Student: The target is a sugar-binding domain-containing protein from Limosilactobacillus fermentum, and the design is a 64-residue minibinder.

Target: MDAFSRQEADDLTFTQYLGENMKYRSSSGSMRMVQKAASSYDAGYTTIPGPLYIVNDQVRQGLIQEPSMTEAFENAAQMDMLLSGLGTIESINAIPAWRSAKEAIFPGVDLDQVAEMAFGRPYDINGNFLIDQANDKTFSLPLEQILQVPRRFAVVQHRSKASAALGALRGGFFTDMIFTETIAMKVQKLL

Starting binder: MSDYIVYVRFREEDDDVEITITLRDADTGRVVYSLAPRVPKKDQRDAVIELLRRFFGLLERLRR

Backbone model:
Amino acid sequence: MDAFSRQEADDLTFTQYLGENMKYRSSSGSMRMVQKAASSYDAGYTTIPGPLYIVNDQVRQGLIQEPSMTEAFENAAQMDMLLSGLGTIESINAIPAWRSAKEAIFPGVDLDQVAEMAFGRPYDINGNFLIDQANDKTFSLPLEQILQVPRRFAVVQHRSKASAALGALRGGFFTDMIFTETIAMKVQKLL
Amino acid sequence: MSDYIVYVRFREEDDDVEITITLRDADTGRVVYSLAPRVPKKDQRDAVIELLRRFFGLLERLRR
């Protein structure tokens, strides 16, 4: 009898907390990754169907408040742990809709100050996010709530810029960061 | 020479933060070195930079 063990495993729920930064022809995205992870653990899941950025404030707020979104955003708000990579501003150029609308998505942001991206938002090398709440066009759990998740893991890929890792280290966006010695040595050279 | 994985953790406790830096052998997973000083939260940015500088000296010694 393993009913007790199954109940403890069944407490696990996977949740998406950001909208999709999909390349329209790609089969890899946050929604699919959440579904695959949940399937691997025989666990439930919620997703956030929609684009990562919604420029129209009324549409974005209205969609978050739709009854069909309530469970997803409640689950996201109650995350015990999140896993993230560091995004790059150059990935915005790979998606035509975002590339042509950078100023509307990131109003008032000096792109020369961007170290990279976390949670869909640009930040500088000192760990300061470059978008305030009033201008945040990201369709997601609010940044302030993301930063309250008790365990926030980042896996820094070997191709990430050292400035991205340094900014994230300074900003305290993550409780846990994992990176290679190559990245560590590159970060040190910036100091 | 084996590759290493660097793990950094920030644990907030009241007005302090414990900053853990752990070096692991990538092949075995064994901890090679770890530091975990506690500093005031207001000093976190400066403290993490100083810890990274100390850590670079360790990496250089391991590469000798």

How does the binder sit?

Tutor: The structures and outcomes here are all computed, with binding judged from predicted complexes rather than measured. Residues numbered above 100 are the target's; the rest are the binder's.

The binder's first strand pairs with a target strand: Tyr4, Val6, Val8 and Phe10 make backbone hydrogen bonds to Glu181, Phe179, Met177 and Thr175, respectively. Alongside, its helix rests against Arg170, Met185, Gln188 and Leu191. Salt bridges join Arg9 to Asp176 and Arg63 to Glu181. This design is our parent until a mutant beats it.

Student: Take Asp3→His with Arg53→Leu. Loop residue Asp3 only grazes Glu181, and Arg53, on the helix, grazes Leu191.

Tutor: The mutant comes out far behind in the prediction. Leu53 settles against Leu191, Leu52 meets Leu169, and His3 stays marginal. These contacts don't explain the loss.

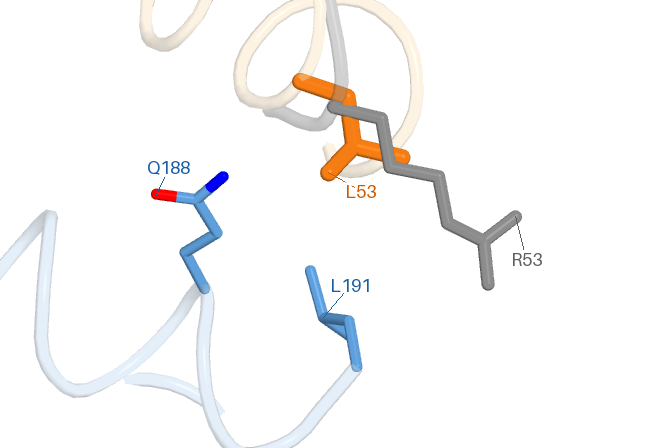
Arg53→Leu near Gln188 and Leu191, with the old side chain gray, the new one orange and target residues blue. Here and below, any dashes link polar atoms that lie close in one sampled model; the text counts only contacts that most of the models share.

Student: What about Arg9→Thr with Phe10→Ser? Arg9 pairs with Asp176, close to the like-charged Arg151, and Phe10 leans on Thr175.

Tutor: The modelled interface deteriorates badly, and the binder can no longer be placed reliably. Shrinking both side chains may unsettle this end of the strand, but there are no trustworthy contacts to check.

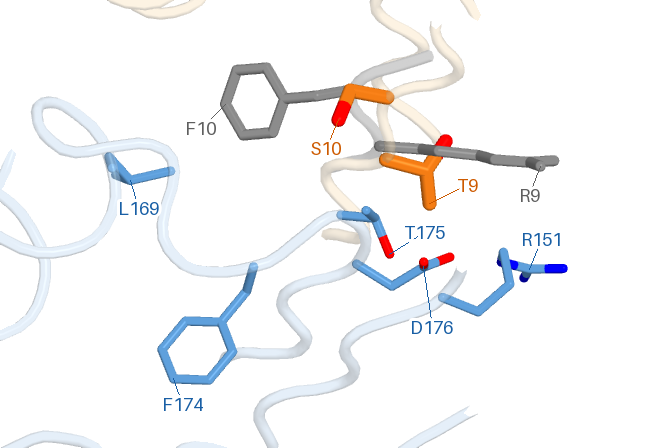
Arg9→Thr and Phe10→Ser, with Arg151, Thr175 and Asp176.

Student: And Tyr4→Ile with Arg63→Val? Both contact Glu181, Arg63 through its salt bridge.

Tutor: That is predicted to diminish binding. Ile4 keeps the strand pairing, while Val63 hardly reaches Glu181. Losing the charge pair is a plausible cause, though the mutations aren't separated.

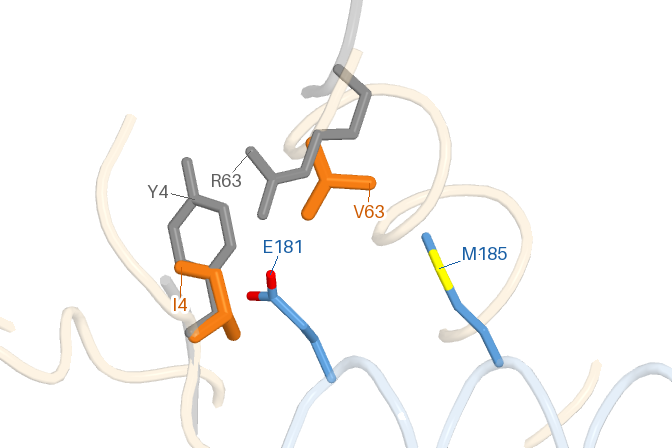
Tyr4→Ile and Arg63→Val beside Glu181 and Met185.

Student: How does Gln44→Arg fare? This helix residue just brushes Gly172.

Tutor: The modelled interaction gets stronger, so this becomes the parent. Arg44 hydrogen-bonds to the backbone of Leu169 and Arg170, and Leu52 meets Leu169. Arginine's length probably lets it reach carbonyl oxygens left free where the target helix ends.

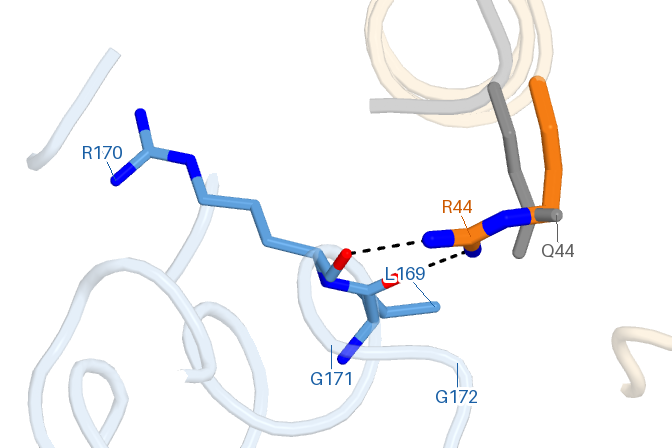
Gln44→Arg near Leu169, Arg170 and Gly172.

Student: What of Ile5→Ala with Val6→Thr? In the strand, they lie against Thr180 and Phe179, respectively.

Tutor: This one falls behind in the prediction. Thr6 keeps its backbone bond but stops packing against Phe179, Ala5 touches little, and Tyr7 loses Asp176. A polar hydroxyl may suit the phenylalanine ring poorly, though the smaller Ala5 could contribute.

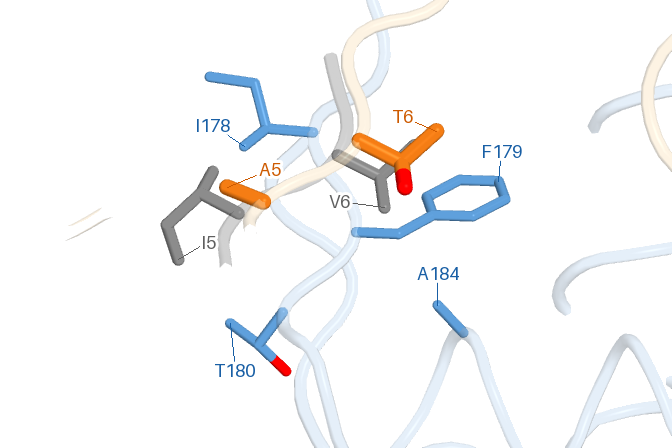
Ile5→Ala and Val6→Thr, with Ile178, Phe179 and Thr180.

Student: Consider Val8→Met with Leu52→Gln. Val8 nestles against Leu169 and Phe179, and Leu52 touches Leu169 from the helix.

Tutor: The modelled interaction gets much weaker. Met8 retains valine's partners, but Gln52 only skims its neighbours, and Arg44 loses its bond to Arg170. An amide probably fits this greasy patch badly, and methionine may crowd it.

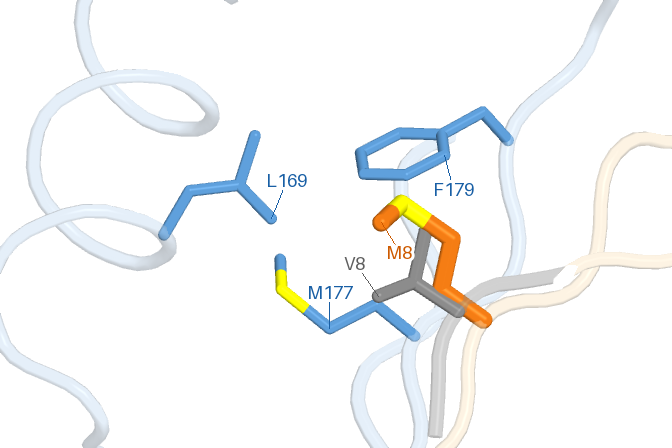
Val8→Met among Leu169, Met177 and Phe179.

Student: And Leu59→Asn with Glu60→Tyr? Leu59 lightly touches Glu181, Ala184 and Met185, while Glu60 hydrogen-bonds to Gln188.

Tutor: The pair is predicted to diminish binding sharply. Asn59 bonds to Glu181 and Tyr60 lies against Met185, but the Gln188 bond goes, as does Phe56's contact with Val187. The new contacts seem a poor trade, and asparagine generally favors helices less than leucine does.

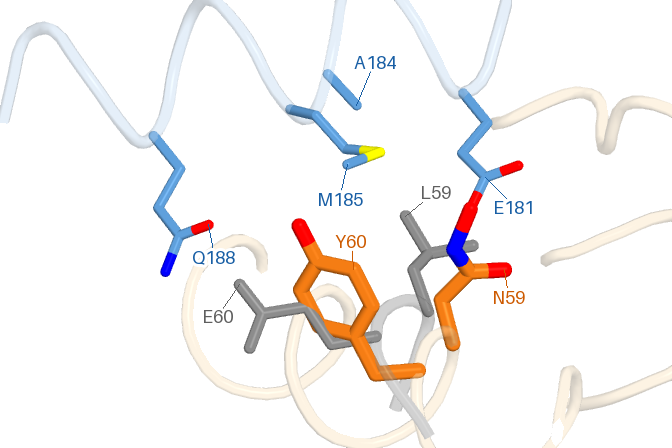
Leu59→Asn and Glu60→Tyr, with Glu181, Met185 and Gln188.

Student: What about Tyr4→Phe with Leu59→Met? Tyr4 bonds to Glu181 through its backbone, and Leu59 makes those same light contacts.

Tutor: The prediction is about level, and the parent stays. Phe4 preserves the backbone bonds and Met59 remains peripheral, suggesting that tyrosine's hydroxyl adds little.

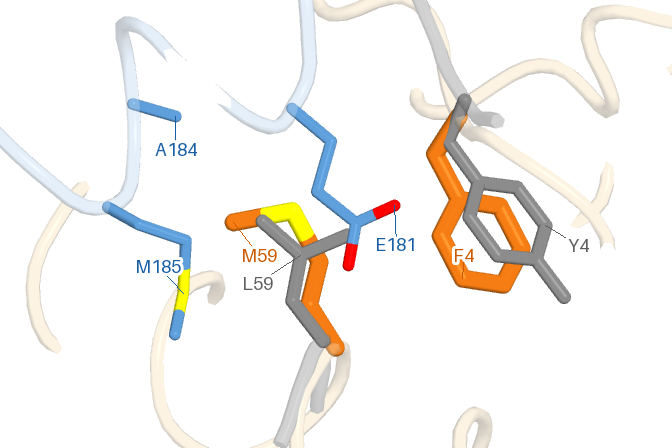
Tyr4→Phe and Leu59→Met near Glu181, Ala184 and Met185.

Student: How about Tyr7→His? Tyr7 hydrogen-bonds to Asp176 and lies over it and Ile178.

Tutor: Predicted binding hardly moves, so we keep tyrosine. His7 reproduces those contacts, presumably because it too is a ring that can donate a hydrogen bond.

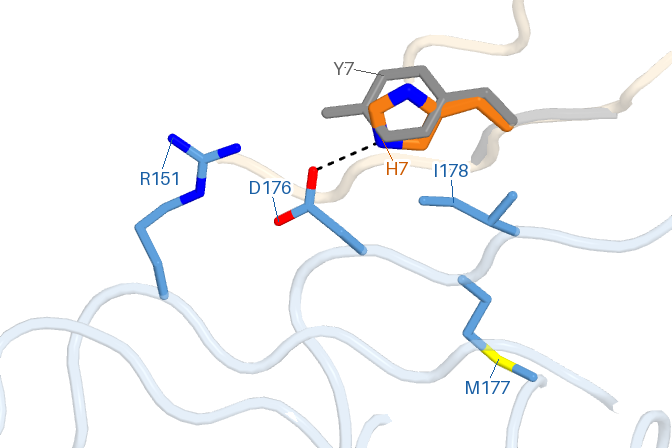
Tyr7→His beside Asp176 and Ile178.

Student: And Arg63→Tyr? Arg63 rests against Glu181 and forms the salt bridge.

Tutor: The modelled interface deteriorates greatly. Tyr63 still touches and hydrogen-bonds to Glu181, but the charge pair is gone, and Leu52 and Phe56 lose contact with Leu169 and Val187, respectively. As a lone mutation, it suggests that a neutral hydrogen bond can't replace the positive charge.

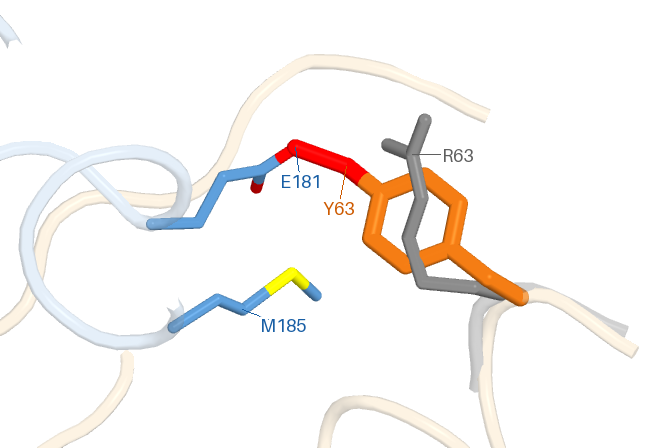
Arg63→Tyr next to Glu181 and Met185.

Student: Take Phe56→Met with Gly57→Ala. Phe56 sits against Ala184, Val187 and Gln188; Gly57 has no lasting target contact.

Tutor: This mutant comes out ahead in the prediction, and both mutations carry forward. Met56 touches Ala184, Met185 and Gln188, while Leu52 switches from Leu169 to Val187. Flexible methionine may fit the target helix better, or Ala57, still without a partner, may steady the binder's own helix.

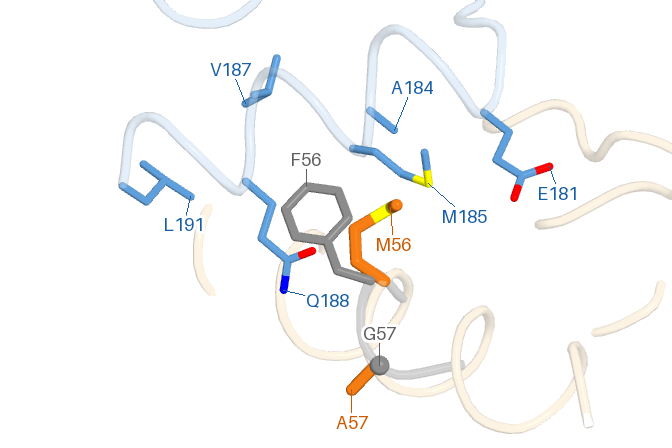
Phe56→Met and Gly57→Ala, with Ala184, Met185, Val187 and Gln188.

Student: What does Tyr7→His do on this parent? Tyr7 still contacts Asp176 and Ile178.

Tutor: Again the modelled interaction is essentially unchanged, and Tyr7 stays. His7 keeps the same partners. Elsewhere Ile49 gains contacts around Leu169 and Met56 loses Gln188, shifts that may offset each other.

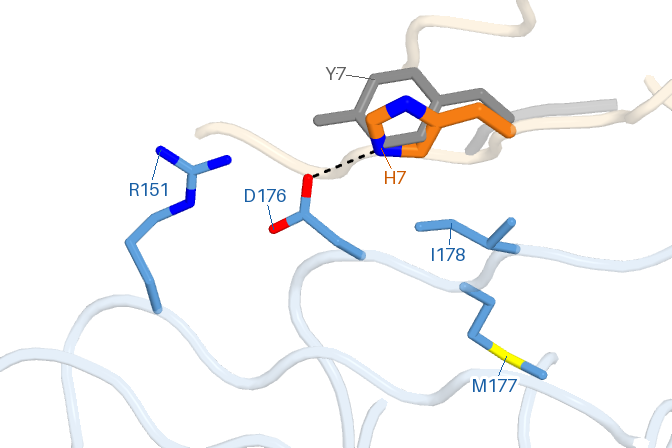
Tyr7→His in the Met56 background, with Asp176 and Ile178.

Student: What about Leu52→Phe with Arg63→Lys? Leu52 now touches Val187, and Arg63 pairs with Glu181.

Tutor: Together they are predicted to boost binding, giving us a new parent. Phe52 spans Leu169, Phe179, Ala184 and Val187, Lys63 preserves the salt bridge, and Ile49 meets Leu169, though some strand packing is lost. The larger ring probably fills the hydrophobic patch better, but lysine may share the credit.

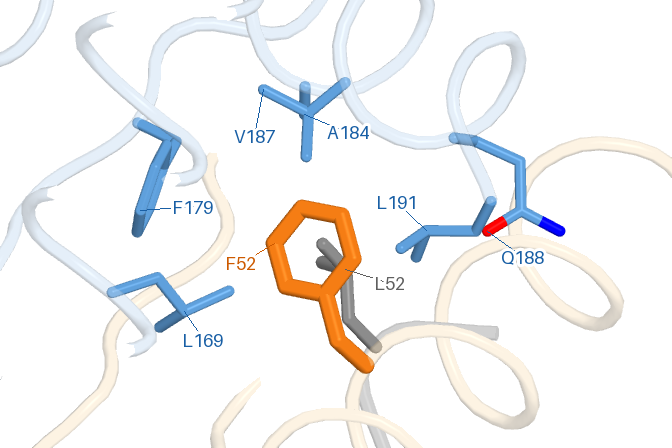
Leu52→Phe among Leu169, Phe179, Ala184 and Val187.

Student: And Ile5→Gln with Arg9→Ser? Ile5 now only skims Ile178 and Phe179, while Arg9 lies against Asp176 and the like-charged Arg151.

Tutor: It's a tie in the prediction, so the parent stands. Gln5 meets Ile178, and Ser9 still touches Asp176. Arg9 looks dispensable here, perhaps because repulsion offsets its attraction. That casts suspicion on Phe10→Ser in the earlier mutant, though the parent and the replacement at 9 both differ.

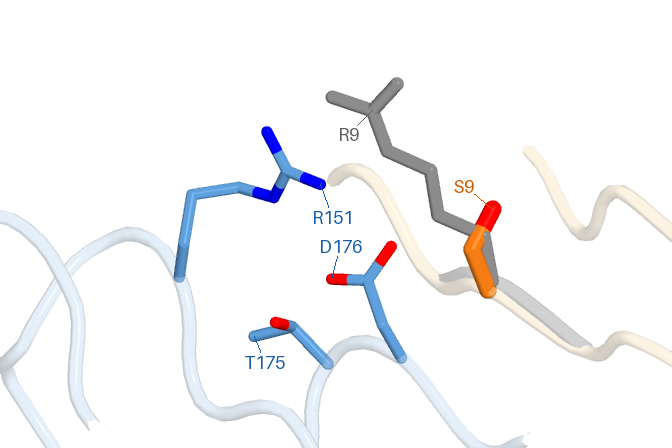
Arg9→Ser near Arg151, Thr175 and Asp176.

Student: Consider Val8→Tyr with Arg45→Gln. Val8 contacts Leu169 and Phe179; Arg45 rests on Arg170 and hydrogen-bonds to its backbone and that of Asn126.

Tutor: The modelled interaction weakens drastically. Tyr8 keeps valine's partners, but Ile49 and Phe52 both lose Leu169, and Gln45 touches Arg170 without those hydrogen bonds. The bulky ring may wedge the helix away, compounding the loss at 45.

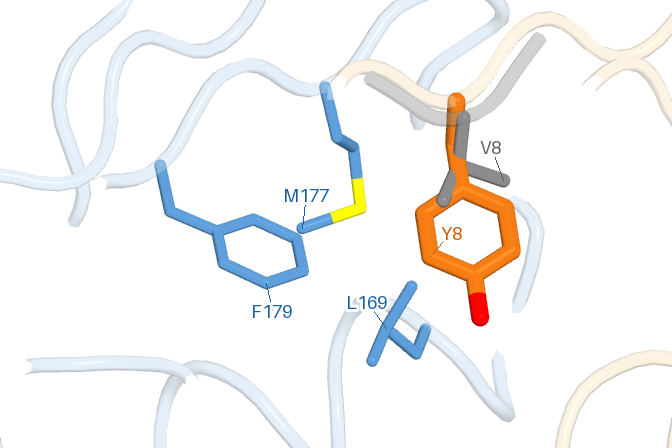
Val8→Tyr, with Leu169, Met177 and Phe179.

Student: How about Tyr4→Phe with Arg53→Lys? Tyr4 makes backbone bonds to Glu181, and Arg53 lies against Leu191 and bonds to its backbone.

Tutor: The modelled interface holds steady, and neither mutation is kept. Phe4 pairs as before, and Lys53 touches Leu191 without the hydrogen bond, so that bond seems optional.

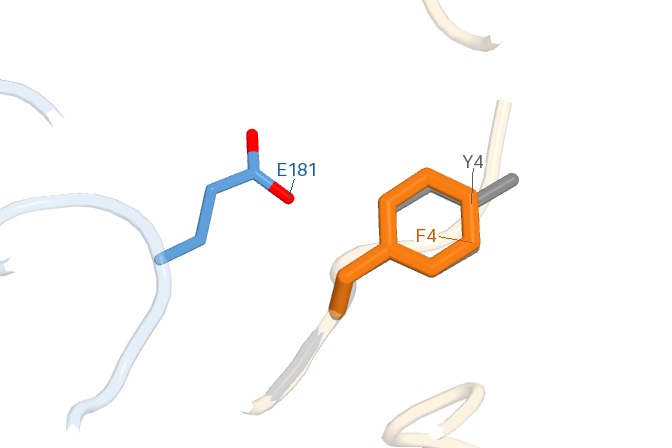
Tyr4→Phe beside Glu181.

Student: And Arg45→His with Lys63→Leu? Arg45 bonds to the backbone of Asn126 and Arg170, and Lys63 pairs with Glu181.

Tutor: It comes out behind in the prediction. His45 keeps the Arg170 bond but loses Asn126, while Leu63 has no lasting target contact. The missing charge fits the other losses at 63, though histidine's shorter reach may also matter.

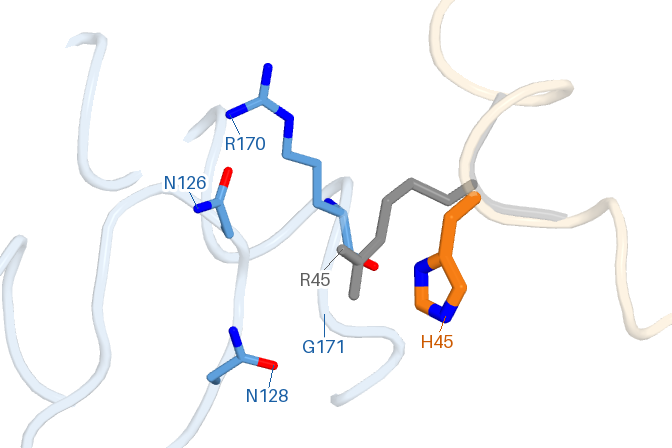
Arg45→His near Asn126, Asn128 and Arg170.

Student: Which design is best overall, then?

Tutor: The parent carrying Gln44→Arg, Leu52→Phe, Phe56→Met, Gly57→Ala and Arg63→Lys. It comes out far ahead of the start in the prediction, with a confidently modelled interface.

Final binder: MSDYIVYVRFREEDDDVEITITLRDADTGRVVYSLAPRVPKKDRRDAVIELFRRFMALLERLKR

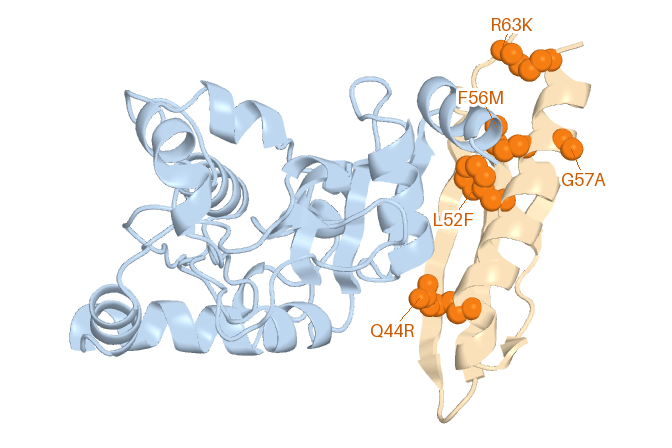
The final complex, with the target pale blue, the binder pale orange and side chains that differ from the start as orange spheres.

Student: What does this target want from a binder?

Tutor: The predictions favor a strand that pairs along Thr175 to Glu181 through positions 4, 6, 8 and 10, beside a helix covering the hydrophobic surface of Leu169, Phe179, Ala184 and Val187. They favor compact valines at 6 and 8, phenylalanine at 10 and 52, and methionine at 56 with alanine at 57, although these preferences all rest on paired mutations.

At one end of the helix, arginines at 44 and 45 reach the target backbone around Arg170; at the other, arginine or lysine at 63 meets Glu181. Single mutations support Arg44 and the charge at 63 most directly. There is room for phenylalanine at 4, histidine at 7, serine at 9 and lysine at 53.

The predictions argue against a neutral residue at 63 and, less firmly, against extra bulk at 8, polar side chains at 6 or 52, and shorter ones at 10 or 45.